A tryptophan marks one end of the binding site on this bacterial transglycosylase. Beside it runs a helix that presents a leucine and an isoleucine among positively charged side chains. The binder is a helical miniprotein of 83 residues.

Target sequence: MRWKEKTWRVSRKVGIFLALVFFVSLPSRAHPSETYKNNSEYDRYFLKYSIRYFGSHFDWRYFKAQAIAESNLRPTVQSQDGAMGIMQILPGTFREITDKNPFIWSDPQQPRWNIAAGIYYNWVMWNEWQESMTVQDRLNFMFASYNAGKYTILKAQQLAAQMGLNPNSWDSISKVLLLVSGSAKETVAYVKKINRIWTTLQ

Starting binder: MRSGRFGEGNSAFGDALQAFVQNIDESPEGEALESIVADAVLEAETIDQLIEKLEAAVAETEDPDDRETLEELLEAAEIAARE

Here is the predicted structure of the unmutated complex.
């Protein structure tokens, strides 16, 4: 198997470059609705790991929207169930991810590593759902399974098919999910919240 | 689905940026170069602004390997601007 052998700069580079970062910042005046999205502190991590797993054509701001929905971008948030950090990852899930991705360090409160792990987990969920779905349906299935677990969404698909509904449409699945899961309202609201936040990040 | 402003699908810059991200290592030197590229991508609102930022980065970078990498990204951005 050929993999990335174009790391020509890794072993030869000794020097350190101080890049002058010229921020041609817009005046601090933003529309009121835009002030809530000016936290760009972690944007480079969302960009990097979105490109790594999803490619450059994928809109990395979906993962920023998800992180806002999960934690409001706060790296120290912990849920009652023990989900940790910006992307709200359970400790057991985080360990499974770091086992498969050795470059991700074991501290789930470090923003870089929490974001990398969350985007990898979305990649795992993304690959669960059929490529024949519309992109928006596949996104919604990905976010729903991130929140509820893939087996809950698979169960909703199975029931939708039995009811003669389209098992690959989020419109169908979100209604059926209310019949199979006590947490369905949370999951449906979670997906809706991500899409609303994403619209504000445009 | 609309991706980022410069990463629409099959663009020359999108392809080059993806290759850059997939091949750069996690060393401090790799992170520094990534930061330069990420800042250009995140701050530019148009492809012409991206080209200007990459031109500045090339001019300010003395390491020949890093400069070559930035020049490849700049060339891809220039090709994408003509598409």
């Amino acid at each position: 198997m050929r993999w990335k052998e174009k790391t020509w700069r890794v072993s030869r580079k000794v020097g350190i470059f101080l890049a002058l970062v010229f921020f041609v910042s817009l005046p601090s005046r933003a529309h009121p609705s835009e002030t809530y999205k000016n936290n760009s502190e972690y944007d480079r991590y969302f960009l990097k790991y979105s490109i790594r797993y999803f490619g450059s054509h994928f809109d990395w701001r979906y993962f920023k929207a998800q992180a806002i929905a999960e934690s409001n971008l706060r790296p120290t948030v912990q849920s009652q169930d023990g989900a940790m950090g910006i992307m709200q990852i359970l400790p057991g899930t985080f360990r499974e991810i770091t086992d498969k991705n050795p470059f991700i360090w074991s501290d789930p409160q470090q923003p870089r590593w929490n974001i990398a792990a969350g985007i990898y987990y979305n990649w795992v969920m993304w690959n669960e759902w059929q490529e024949s779905m519309t992109v928006q349906d596949r996104l919604n299935f990905m976010f729903a399974s991130y929140n509820a677990g893939k087996y809950t969404i698979l169960k909703a698909q199975q029931l939708a098919a039995q009811m003669g509904l389209n098992p690959n449409s989020w419109d169908s699945i979100s209604k059926v999910l209310l019949l199979v899961s006590g947490s369905a309202k949370e999951t449906v609201a979670y997906v809706k919240k991500i899409n609303r936040i994403w619209t504000t990040l445009q | 689905m609309r991706s980022g402003r410069f990463g629409e699908g099959n663009s020359a810059f999108g392809d080059a940026l993806q290759a850059f991200v997939q091949n750069i290592d996690e060393s401090p030197e790799g992170e520094a170069l990534e930061s330069i590229v990420a800042d250009a991508v995140l701050e530019a609102e148009t492809i012409d602004q991206l080209i200007e930022k990459l031109e500045a980065a090339v001019a300010e970078t003395e390491d020949p390997d890093d400069r070559e990498t930035l020049e490849e990204l700049l060339e891809a951005a220039e090709i994408a601007a003509r598409e």

All structures and binding outcomes here come from computation, and none has been measured.

At the start, the binder's first helix lays Leu17, Gln18 and Val21 against target Ile51. Its second helix brings Val41 and Leu42 to target Leu47, with Leu42 also reaching the tryptophan, Trp60. Binder Glu26, Glu31 and Glu34 form salt bridges to a basic patch made of target Lys48, Arg52 and Arg112. Each new design is built from the best so far, called the working design, and compared with it.

## Design 1: Position 18

Asparagine in place of Gln18 has a positive predicted effect. In the first helix, glutamine lay against target Ile51 and Gly55 and hydrogen-bonded to the Ser56 backbone. The shorter amide only grazes them, and binder Val21 leaves target Lys48 as the pose shifts. These contacts do not explain the gain. The edit is carried forward.

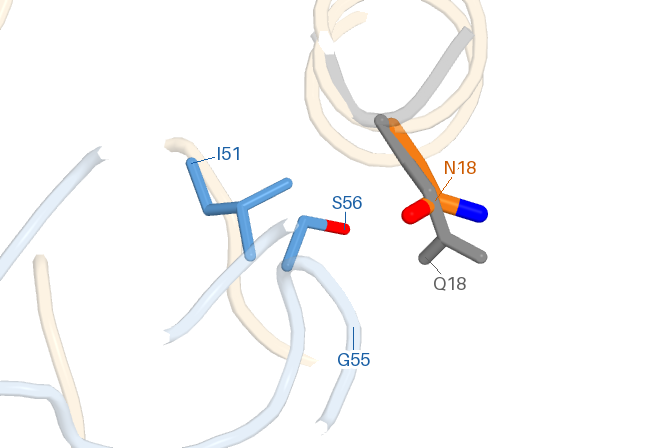
Asparagine (orange) in place of binder Gln18 (gray), with target Ile51, Gly55 and Ser56 in blue. The close-ups each come from a single predicted structure, whose polar contacts are dashed; the discussion ignores those that don't recur across predictions.

## Design 2: Position 17

With phenylalanine in place of Leu17, the binder scores far below the working design. Leucine rested on target Ile51, and the ring reaches Leu47 as well, but the binder moves and its Val41 loses Leu47. The larger side chain may crowd a surface that the two helices share. Leucine stays.

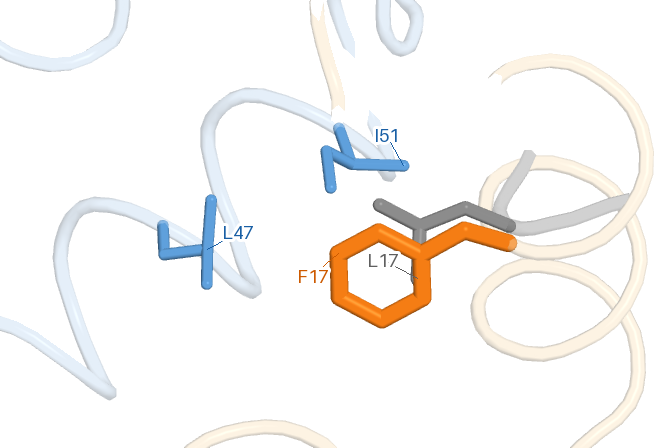
Phenylalanine in place of binder Leu17, with target Leu47 and Ile51.

## Design 3: Positions 18, 22 and 42

This design has aspartate in place of Asn18, proline in place of Gln22 and glutamine in place of Leu42. The predicted effect is strongly negative, and the edits are dropped. No reliable placement emerges. Previously, Gln22 hydrogen-bonded to the backbone of target Arg52, and Leu42 nestled among target Asp43, Arg44, Leu47 and Trp60. Proline could disturb the first helix, and glutamine could suit that niche poorly, but neither is tested alone.

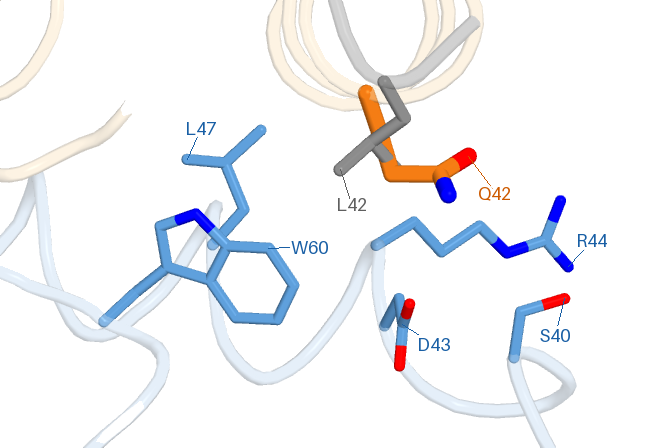
Glutamine in place of binder Leu42, with target Ser40, Asp43, Arg44, Leu47 and Trp60.

## Design 4: Positions 2, 3 and 26

Valine in place of Arg2, phenylalanine in place of Ser3 and methionine in place of Glu26 together score far below the working design. Position 3 loses its hydrogen bond to the target His57 backbone. Methionine touches target Arg52 and Phe103 but cannot form the glutamate's salt bridges to the basic patch. The lost charge is a plausible cause, even though binder Glu34 picks up Arg52. None of these loop edits is kept.

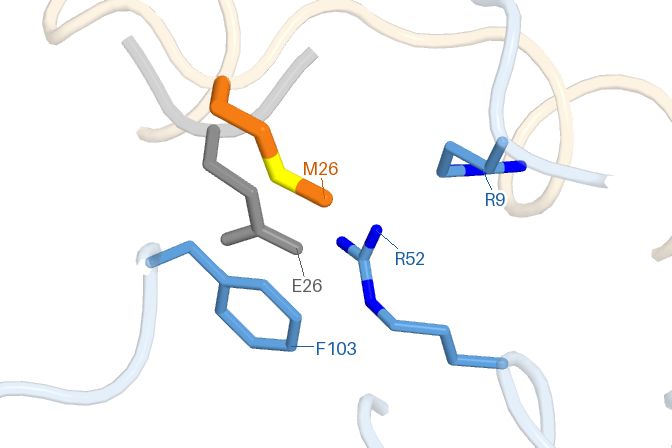
Methionine in place of binder Glu26, with the old binder overlaid on the new pose near target Arg9, Arg52 and Phe103.

## Design 5: Position 8

Arginine in place of Glu8 leaves the prediction essentially unchanged. The pose moves, but neither loop side chain holds a lasting contact with the target, which probably explains why the charge reversal is tolerated. Glutamate remains.

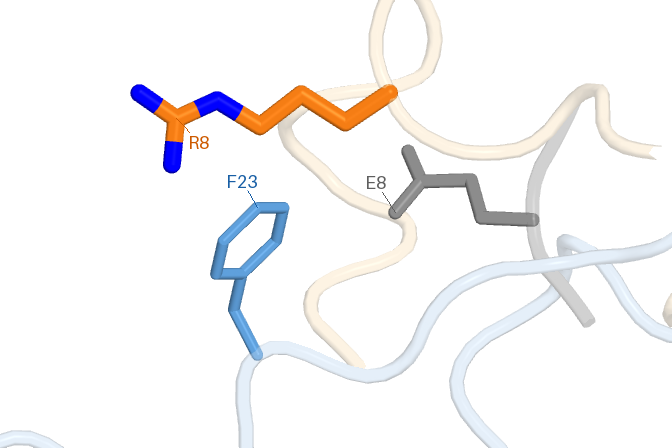
Arginine in place of binder Glu8, with the old binder overlaid on the new pose near target Phe23.

## Design 6: Position 65

For glutamate in place of Asp65, the predicted effect is neutral. This position in the binder's fourth helix does not engage the target with either acid. The edit is not adopted.

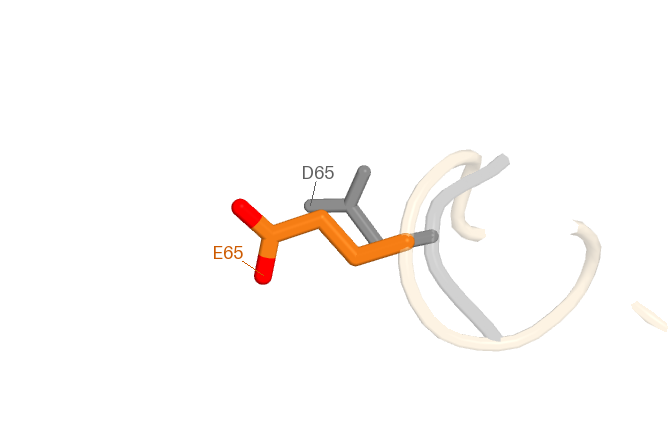
Glutamate in place of binder Asp65, with no target residue near enough to show.

## Design 7: Positions 14, 26 and 42

With aspartate in place of Gly14, lysine in place of Glu26 and isoleucine in place of Leu42, the design scores far below the working design and is set aside. Its position on the target is uncertain, so only the old contacts offer clues. Aspartate adds bulk where the glycine backbone bonded to target Ser56, lysine brings like charge to the basic patch, and isoleucine changes the branching beside target Trp60. Any of these could contribute.

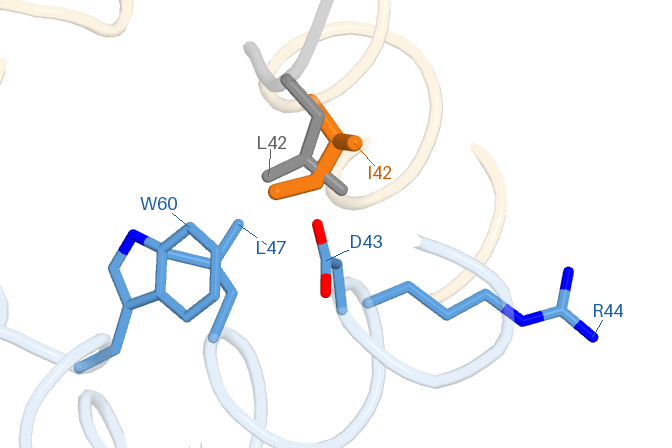
Isoleucine in place of binder Leu42, with target Asp43, Arg44, Leu47 and Trp60.

## Design 8: Positions 9, 14 and 42

Arginine in place of Gly9, lysine in place of Gly14 and methionine in place of Leu42 have a large negative predicted effect. Again the complex cannot be modelled with confidence. The glycines lay by target His57 and Ser56, where long cationic side chains may fit poorly, and flexible methionine may fill the leucine's niche less well. The causes cannot be separated, and the edits are discarded.

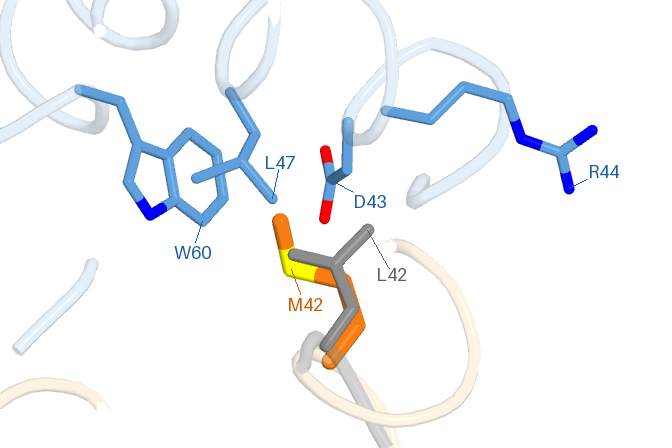
Methionine in place of binder Leu42, with target Asp43, Arg44, Leu47 and Trp60.

## Design 9: Position 4

Serine in place of Gly4 scores about level with the working design. The loop glycine brushed target Arg61. In a shifted pose, serine leans on target His57 and hydrogen-bonds to its backbone. An exposed bond like this may merely replace one to water. Glycine is retained.

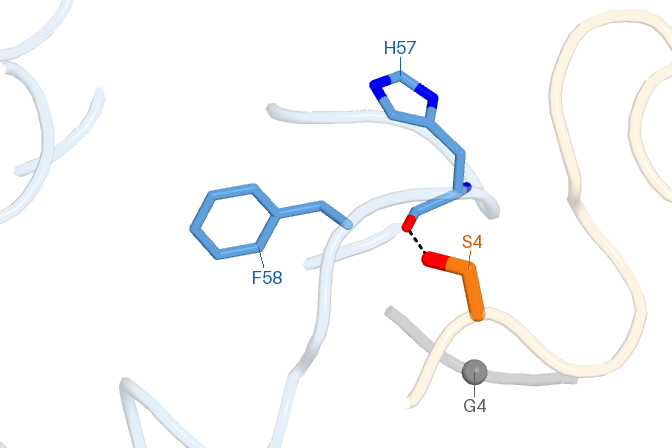
Serine in place of binder Gly4, with the old binder overlaid on the new pose near target His57 and Phe58.

## Design 10: Positions 14, 18 and 26

Here the binder has histidine in place of Gly14 and phenylalanine in place of both Asn18 and Glu26. The predicted effect is strongly negative. Histidine keeps the backbone bond to target Ser56 and adds contacts with Ser56 and His57, while Phe18 meets target Gly55. Phe26 lies against target Tyr49, Arg52 and Phe103, but the salt bridges from this position disappear. Their loss may outweigh the new contacts, including a bridge from binder Glu34 to target Arg112, although the other edits could also be responsible. The working design stands.

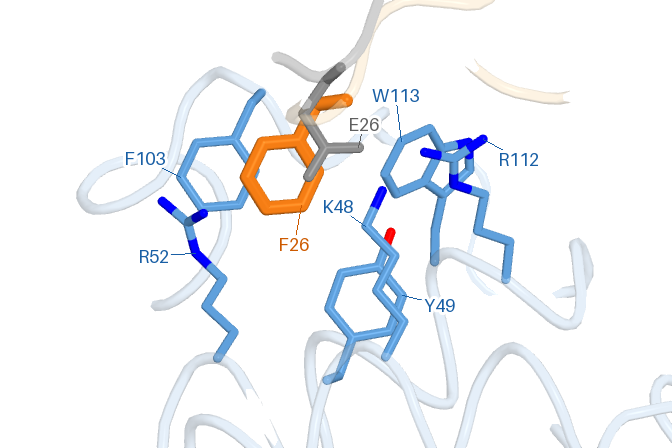
Phenylalanine in place of binder Glu26, with target Lys48, Tyr49, Arg52, Phe103, Arg112 and Trp113.

## Design 11: Positions 3, 18 and 31

Asparagine in place of Ser3, histidine in place of Asn18 and aspartate in place of Glu31 make little predicted difference. Position 3 lets go of target His57 and Asp59, histidine settles against target Ile51 and Gly55, and the shorter acid still pairs with target Arg112. The effects may be small or may cancel. Nothing is carried forward.

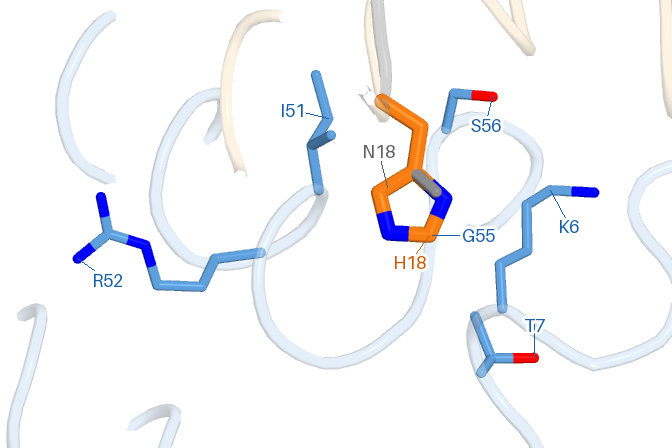
Histidine in place of binder Asn18, with the old binder overlaid on the new pose near target Ile51, Arg52, Gly55 and Ser56.

## Design 12: Position 38

With leucine in place of Ala38, the binder scores above the working design. Alanine, in the second helix, scarcely reached target Arg44 and Leu47. Leucine fits against both and against Lys48, probably filling spare room between the target leucine and the hydrocarbon stems of its basic neighbors. As the pose adjusts, binder Asn18 closes on target Gly55, while Glu26 loses its bridge to target Lys48 and its contact with Phe103. Leu38 joins the working design.

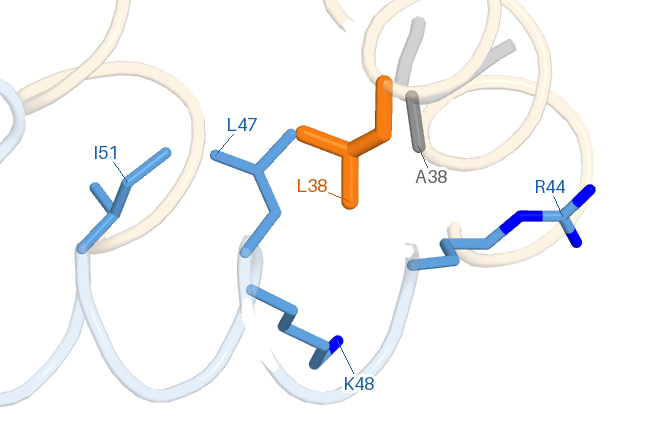
Leucine in place of binder Ala38, with target Arg44, Leu47, Lys48 and Ile51.

## Design 13: Position 2

Leucine in place of Arg2 is predicted to be neutral. Arginine skimmed target His57, Phe58 and Asp59, whereas leucine rests on Ser56 in a shifted pose. A nonpolar contact with a small polar residue probably offers little, and arginine stays.

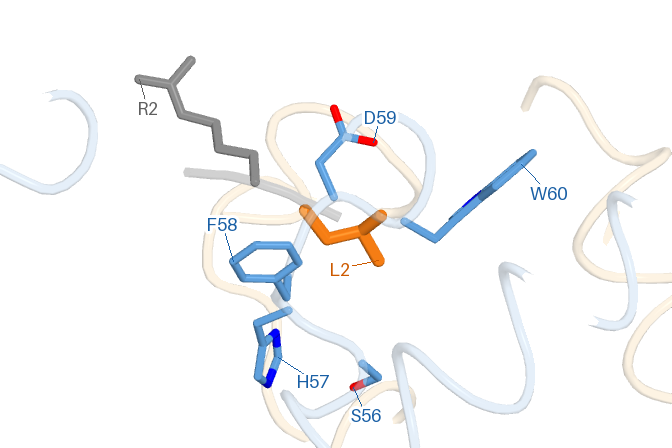
Leucine in place of binder Arg2, with target Ser56 through Trp60.

## Design 14: Position 3

On its own, asparagine in place of Ser3 scores about even with the working design. Serine lay against target His57, joined to it by a hydrogen bond between backbones. Asparagine makes only glancing contact with that loop, suggesting that the bond is dispensable. The edit is left out.

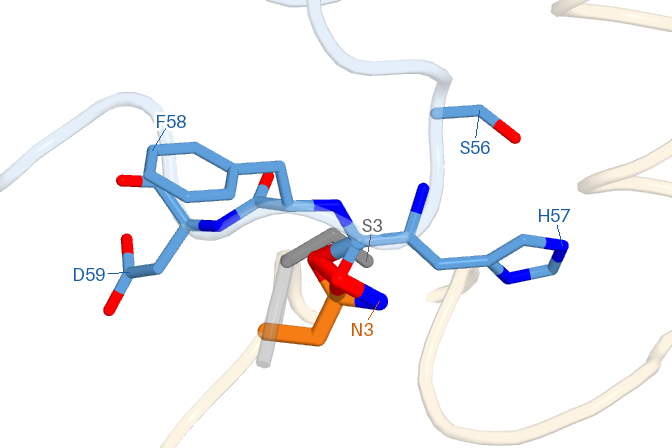
Asparagine in place of binder Ser3, with target Ser56 through Asp59.

## Design 15: Positions 3, 4 and 38

Valine in place of Ser3, glutamate in place of Gly4 and glutamine in place of Leu38 have a negative predicted effect. Neither new loop residue holds on to the target. Glutamine touches target Arg44 and Leu47 and bonds to the Arg44 backbone, but loses Lys48, which pairs again with binder Glu26. Poorer nonpolar packing at 38 is a reasonable explanation, though the loop edits may contribute. All are dropped.

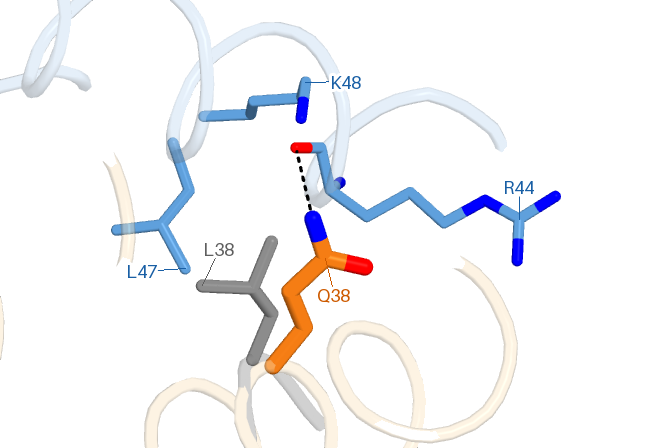
Glutamine in place of binder Leu38, with the old binder overlaid on the new pose near target Arg44, Leu47 and Lys48.

## Design 16: Position 17

Phenylalanine in place of Leu17, now alongside Leu38, scores far below the working design. The ring again extends from target Ile51 to Leu47 and the binder shifts. This time Asn18 loses target Gly55 and Leu38 loses target Lys48. The repeated result supports the idea of crowding, and Leu17 remains.

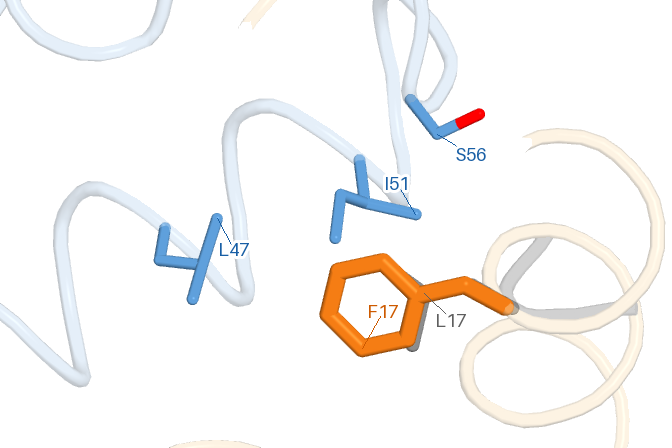
Phenylalanine in place of binder Leu17, with target Leu47, Ile51 and Ser56.

## Design 17: Position 24

Valine in place of Ile24 has no appreciable predicted effect. Although the pose shifts, neither loop residue makes a persistent contact with the target, so the missing carbon seems unimportant. Isoleucine is kept.

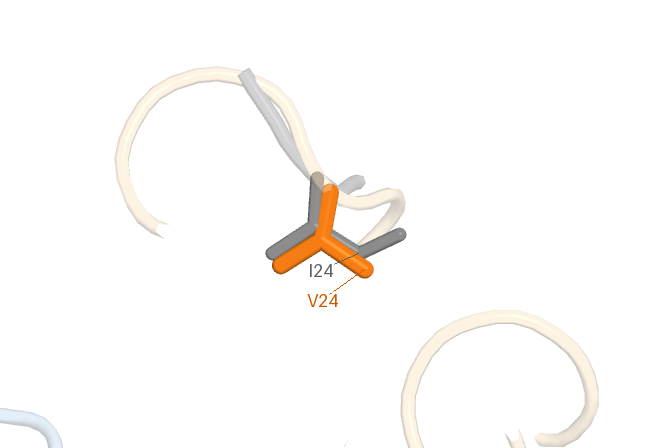
Valine in place of binder Ile24, with no target residue near enough to show.

## Design 18: Positions 7, 18 and 31

With leucine in place of Gly7, threonine in place of Asn18 and aspartate in place of Glu31, the predicted effect is positive. Leucine, like glycine, only grazes target Ser56 and His57. Threonine gives up target Gly55 but preserves the hydrogen bonds to the Ser56 backbone and side chain, and aspartate maintains the bridge to target Arg112.

In the shifted pose, binder Arg2 meets target Gln202, Val21 regains target Lys48, and the Ser3 backbone bonds to target Arg61. Binder Arg5 also no longer sits near that like charge. This rearrangement may explain the gain, but no single edit can be credited. All three are kept.

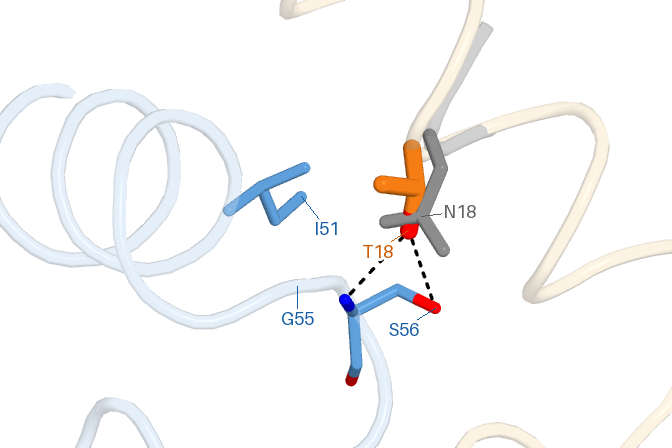
Threonine in place of binder Asn18, with target Ile51, Gly55 and Ser56.

## The resulting binder

Design 18 is the best overall and scores far above the start in predicted binding. It differs from the starting binder by Leu7, Thr18, Asp31 and Leu38.

Final binder: MRSGRFLEGNSAFGDALTAFVQNIDESPEGDALESIVLDAVLEAETIDQLIEKLEAAVAETEDPDDRETLEELLEAAEIAARE

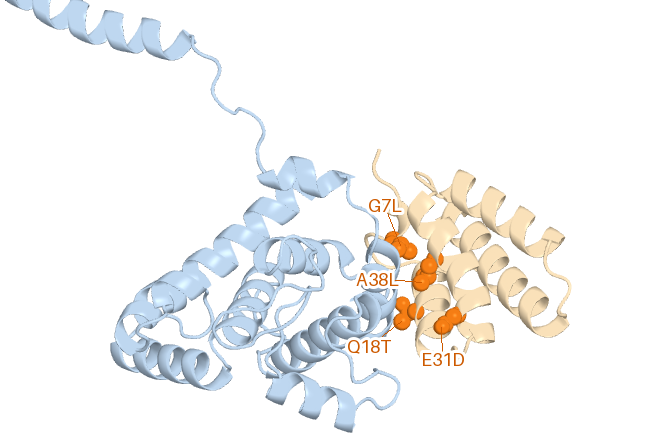
The final complex, with the target pale blue, the binder pale orange and side chains that differ from the start as orange spheres.

The predictions favor an aliphatic center, with binder Leu17 and Val21 over target Ile51, and Leu38, Val41 and Leu42 around target Leu47. Single edits give the clearest guidance on size: leucine is preferred to alanine at 38 and to phenylalanine at 17.

Around this center, the favored design meets the target's positive charges with acids. Binder Glu26 pairs with target Lys48, Arg52 and Arg112, Asp31 with Arg112, Glu34 with Lys48, and Asp39 with Arg44. At target Ser56, it offers the backbone of Gly14 and a compact polar side chain at 18.

The predictions argue against phenylalanine at 17 and, less directly, against a polar residue at 38. They also favor preserving Gly14, Glu26 and Leu42, since every design that replaces one scores far lower, though always with other edits present. Single edits in the binder's opening loop or away from the interface change little.